Interviewer: The target is the VPS9 domain of human ALS2 C-terminal-like protein: LFPDTQLLEFLDVQKHLWPLKDLTLTSNQRYSLVRDKCFLSATECLQKIMTTVDPREKLEVLERTYGEIEGTVSRVLGREYKLPMDDLLPLLIYVVSRARIQHLGAEIHLIRDMMDPNHTGGLYDFLLTALESCYEHIQKEDMRLHR

The starting minibinder is: QLEELKREIRKLFKEASKKFDAKEIYRLFNKVFRKILRKLKFLSSGDFFEILRVAFRDIEEALEAVEKRRQ

All structures and outcomes here are computed, not measured.

What do the binder swaps N30L, F49R and E60N do?

Designer: Asn30 hydrogen-bonds to target Asp125 and Thr129, Phe49 nestles against target Leu89, Pro90 and Ile93, and Glu60 bonds to target Met85's backbone. This candidate is predicted to bind far more weakly. It has no reliable pose, perhaps because arginine brings charge into a hydrophobic patch.

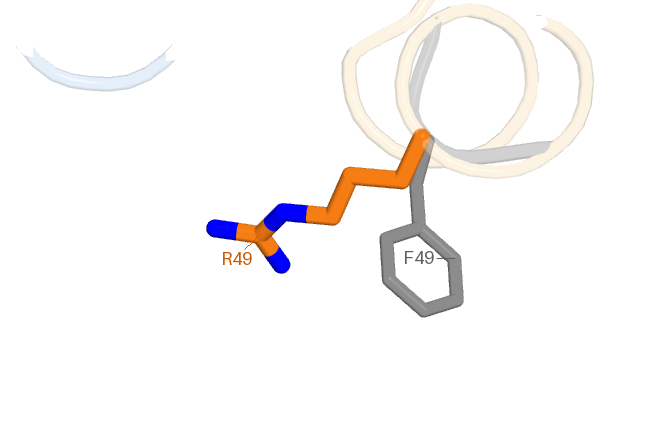
F49R, with the old binder overlaid on the new pose, the old side chain gray and the new orange; target residues, otherwise blue, are out of range. In every panel, a dashed line is a polar contact in that particular model; only those that persist from model to model count as bonds in the text.

Interviewer: And Q1G, N30R, I51A and I59A?

Designer: Gln1 and Ile51 lack steady partners, Asn30 makes those hydrogen bonds, and Ile59 touches target Phe126. The prediction is probably weaker binding, so the start remains the baseline. An uncertain pose leaves the cause open.

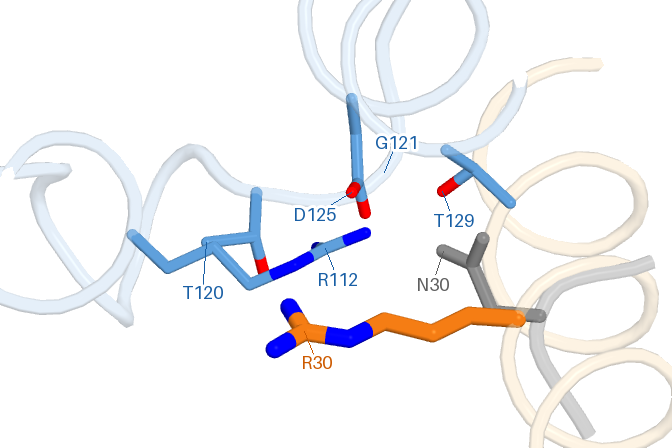
N30R near target Arg112, Asp125 and Thr129.

Interviewer: What about Y26F, F29L and L40K?

Designer: Tyr26 covers target Gly121, Gly122, Leu123 and Phe126, Phe29 meets target Phe126 and Thr129, and Leu40 contacts target Lys140. Predicted to bind far more tightly, this becomes the baseline. Lys40 adds a salt bridge to target Glu136 and a hydrogen bond to its backbone, while Phe26 and Leu29 retain most contacts. Binder Lys23 reaches target Gly121, though binder Asn30 loses its hydrogen bonds. The new charge pair plausibly helps, but no swap is isolated.

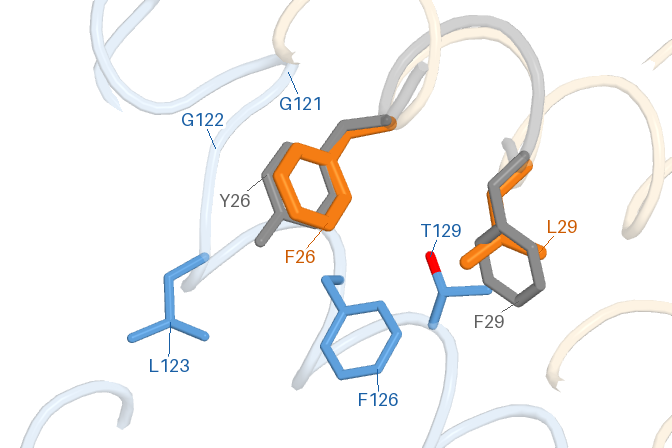
Y26F and F29L beside target Gly121, Phe126 and Thr129.

Interviewer: How do R27V, R34S, S45D and F49W fare?

Designer: Arg27 grazes target Thr120 and Gly121, Arg34 pairs with target Glu132, Ser45 hydrogen-bonds to target Glu141, and Phe49 occupies its hydrophobic patch. Much weaker binding is predicted, with no dependable pose. Aspartate might repel Glu141, serine cannot keep the salt bridge, and tryptophan may be too bulky.

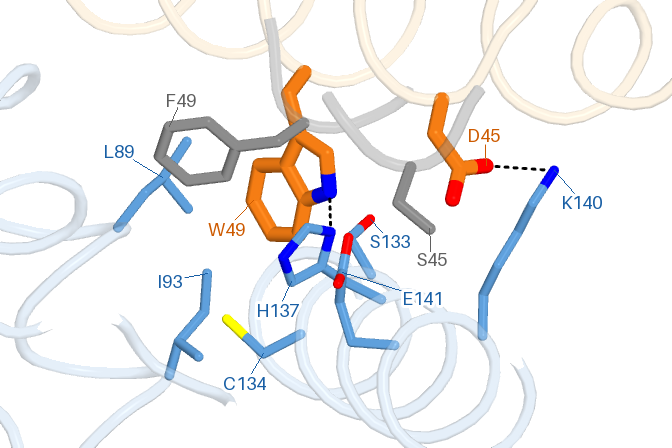
F49W and S45D with target Ile93, His137 and Glu141.

Interviewer: And F26Y with R27K?

Designer: Phe26 lies on target Gly121, Gly122 and Phe126, while Arg27 only brushes the target. The candidate is predicted to bind more tightly, and both swaps carry forward. Tyr26 keeps the same partners, whereas Lys27 settles against target Thr120 and Gly121, suggesting that lysine fits this loop better.

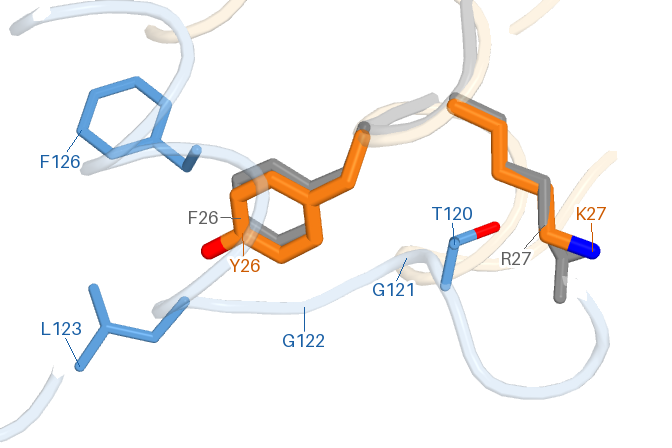
F26Y and R27K by target Thr120, Gly121 and Phe126.

Interviewer: What follows from Y26F, E50Q, D58N and I59L?

Designer: Tyr26 and Ile59 both touch target Phe126; Glu50 and Asp58 have no steady contact. This one is predicted to bind slightly more tightly and becomes the baseline. Phe26 and Leu59 still meet Phe126, and binder Phe56 regains target Met85. Subtle hydrophobic repacking could explain the gain, though the swaps cannot be separated.

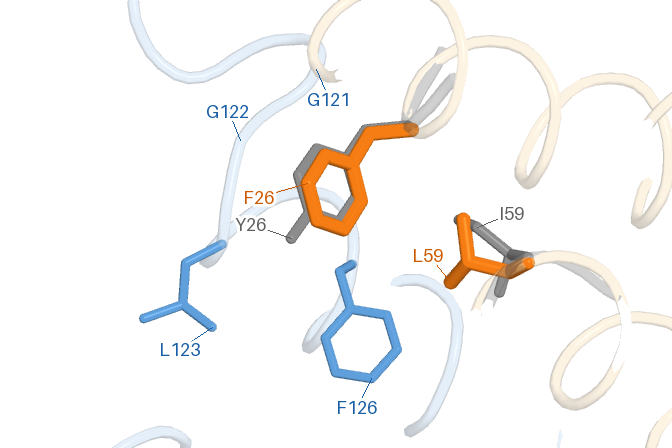
Y26F and I59L around target Gly121 and Phe126.

Interviewer: How about K23N, L43H, F49V and R57V?

Designer: Lys23 touches target Gly121, Leu43's backbone bonds to target Lys140, Phe49 fills its patch, and Arg57 pairs with target Asp86. Predicted binding is far weaker. No trustworthy pose emerges, but valine offers neither a ring's broad surface nor arginine's charge, and either loss could matter.

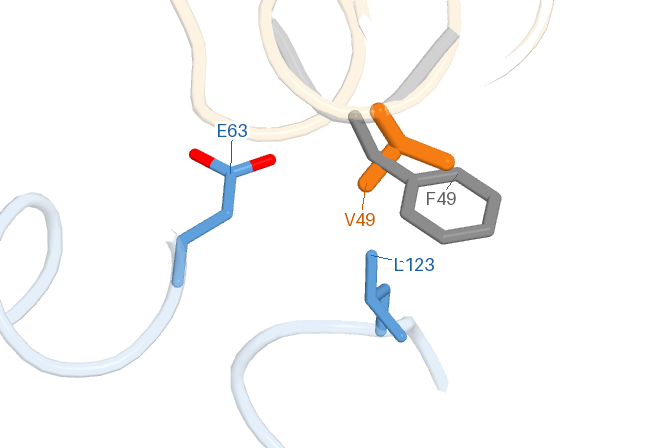
F49V with target Glu63 and Leu123, the old binder overlaid on the new pose.

Interviewer: And A22K, F49Y and E60G?

Designer: Ala22 skims target Gly121, Glu60 rests on target Met85, and Phe49 contacts target Pro19, Leu89, Pro90, Ile93 and His137. The candidate is predicted to bind slightly more weakly. Tyr49 trades Leu89 and Pro90 for target Trp18, Lys22 finds no steady partner, and Gly60 hardly reaches Met85. Binder Phe56 also loses target Met85 and Thr129, so looser packing may be responsible, although binder Leu59 gains Met85.

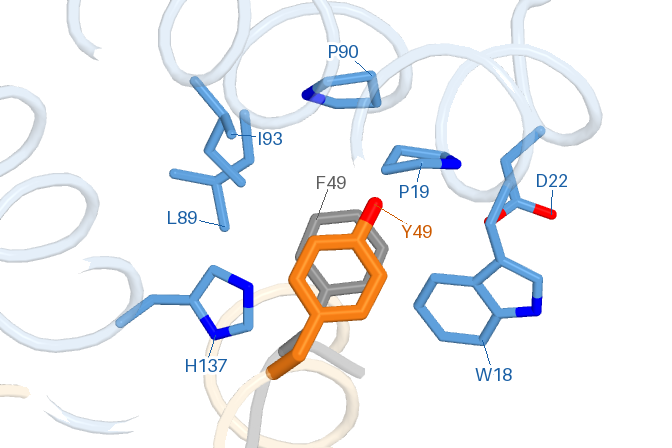
F49Y among target Trp18, Pro19, Ile93 and His137.

Interviewer: What if F49Y comes with F26Y and E60S?

Designer: Phe49 and Glu60 start as before, with Phe26 on target Gly121 and Phe126. Predicted binding is about the same, so the baseline stays. Tyr49 now keeps target Leu89 and hydrogen-bonds to target Asp22, while Tyr26 and Ser60 retain their partners. Tyrosine seems tolerable at 49, though the added bond brings no evident net gain.

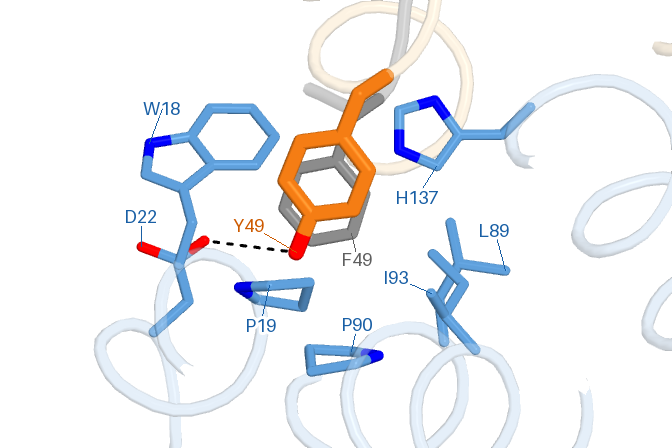
F49Y with target Asp22, Leu89 and His137.

Interviewer: What do F48D and Q50H do?

Designer: Phe48 leans on target Glu136, His137 and Lys140; Gln50 has no steady partner. The pair is predicted to bind far more weakly, without a settled pose. A likely cause is replacing a packing ring with negative charge beside Glu136.

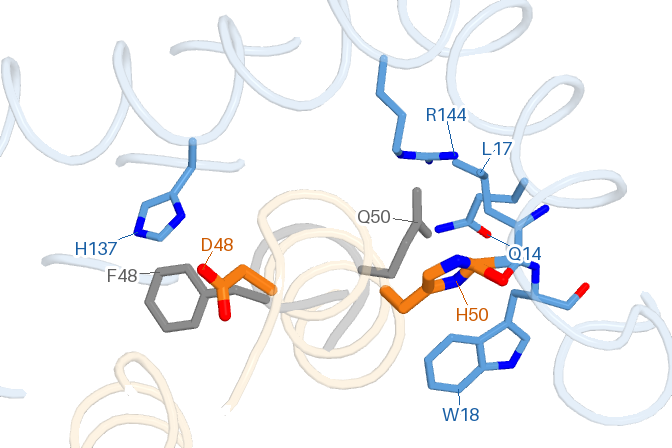
Q50H and F48D with target Trp18, His137 and Arg144, the old binder overlaid on the new pose.

Interviewer: And S45D, F48V and E60F?

Designer: Ser45 bonds to target Glu141, Phe48 lies along the same target helix, and Glu60 touches target Met85. Far weaker binding is expected, and the placement is unreliable. Charge repulsion at 45 or lost surface at 48 could contribute, as could added bulk at 60.

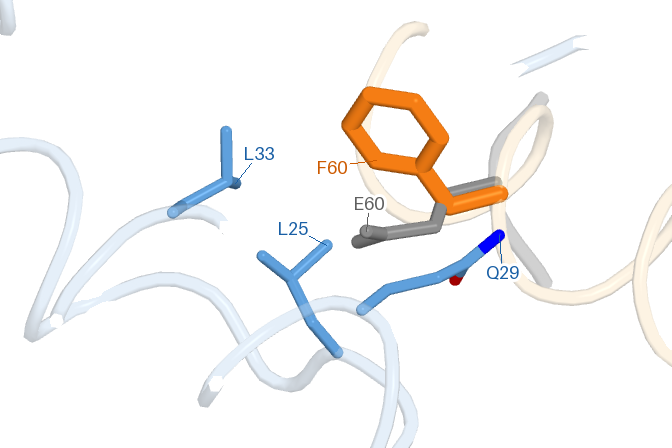
E60F with target Leu25, Gln29 and Leu33, the old binder overlaid on the new pose.

Interviewer: How does N30Y with R53V compare?

Designer: Asn30 grazes target Arg112 and Thr129, and Arg53 hydrogen-bonds to target Asp86's backbone. This candidate is predicted to bind much more weakly. Its pose is unclear, but valine cannot make that bond and suits helices poorly, while tyrosine might crowd the interface.

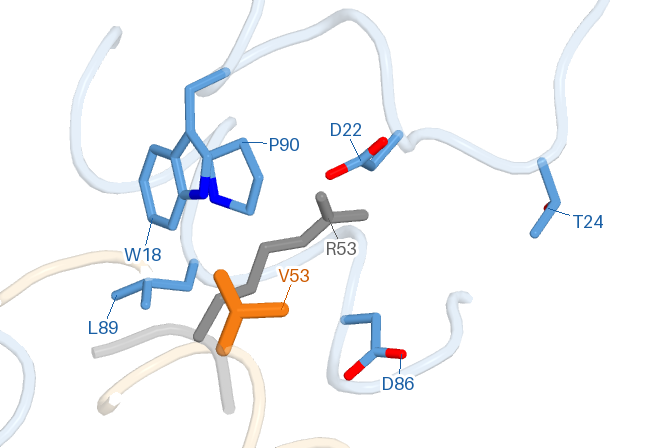
R53V near target Asp86, Leu89 and Pro90.

Interviewer: What about F26L, L29M and L43Q?

Designer: Phe26 and Leu29 share target Phe126, and Leu43 bonds through its backbone to target Lys140. Modelled binding weakens sharply. There is no reliable pose to explain why, though leucine may cover target Gly121 less well than a flat ring.

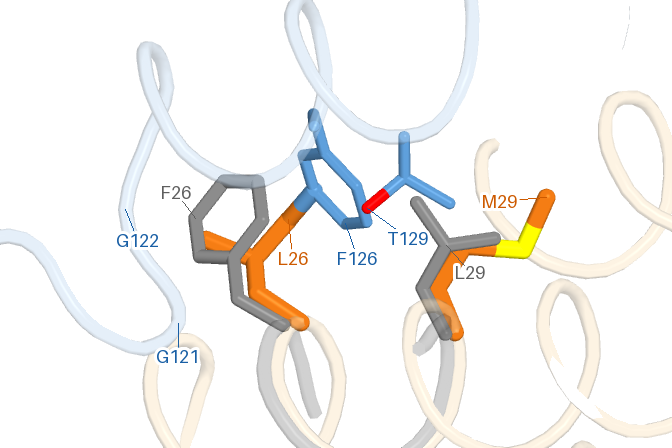
F26L and L29M beside target Gly121, Phe126 and Thr129.

Interviewer: And K23Y, F33T and F56Y?

Designer: Lys23 meets target Gly121, Phe33 covers target Thr129, Glu132 and Ser133, and Phe56 sits among target Met85, Leu88, Leu89 and Phe126. The candidate is predicted to bind far more weakly, with its position unresolved. Threonine may leave a gap, and Tyr56 may bury an unpaired hydroxyl.

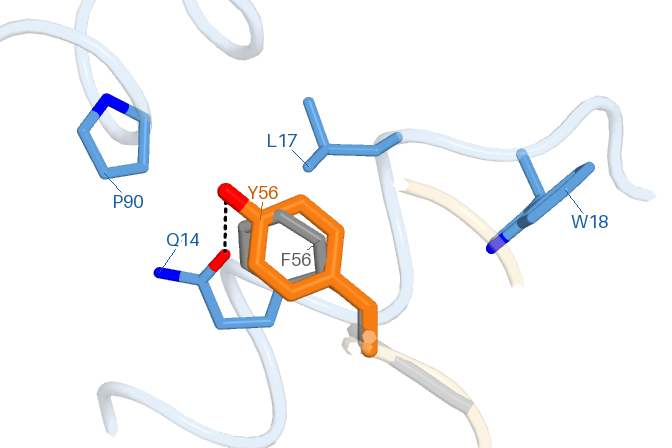
F56Y with target Leu17, Trp18 and Pro90, the old binder overlaid on the new pose.

Interviewer: Which design comes out best?

Designer: The baseline carrying Y26F, R27K, F29L, L40K, E50Q, D58N and I59L, predicted to bind far more tightly than the start: QLEELKREIRKLFKEASKKFDAKEIFKLLNKVFRKILRKKKFLSSGDFFQILRVAFRNLEEALEAVEKRRQ

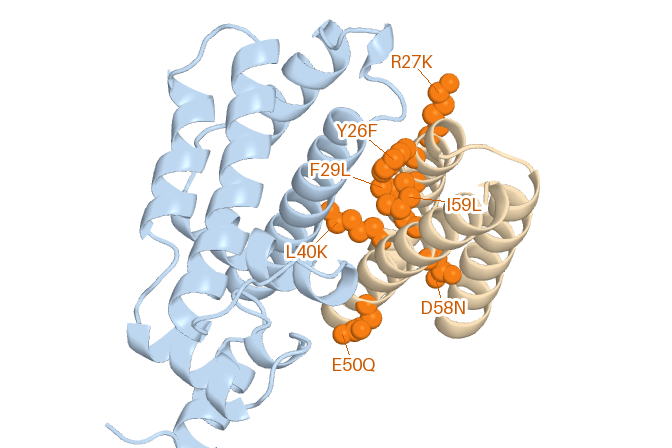
The final complex, with the target pale blue, the binder pale orange and changed side chains as orange spheres.

Interviewer: What does this target want from a binder?

Designer: The predictions favor a hydrophobic face spanning two binder helices: Phe56 and Phe49 around target Leu89, Phe33 and Phe48 along the target helix bearing Ser133 and His137, and Leu29 and Leu59 against target Phe126. Binder positions 26 and 49 appear to accept phenylalanine or tyrosine.

At the edges, they favor Lys27 by target Thr120 and polar partners for the target's acids: binder Lys40 for Glu136, Arg34 for Glu132, Arg53 and Arg57 for Asp86, and Ser45 for Glu141. They disfavor candidates that replace the rings at 26, 33, 48 or 49 with small or charged residues, or put aspartate at 45. Since swaps always come in groups, each single-position preference remains an inference.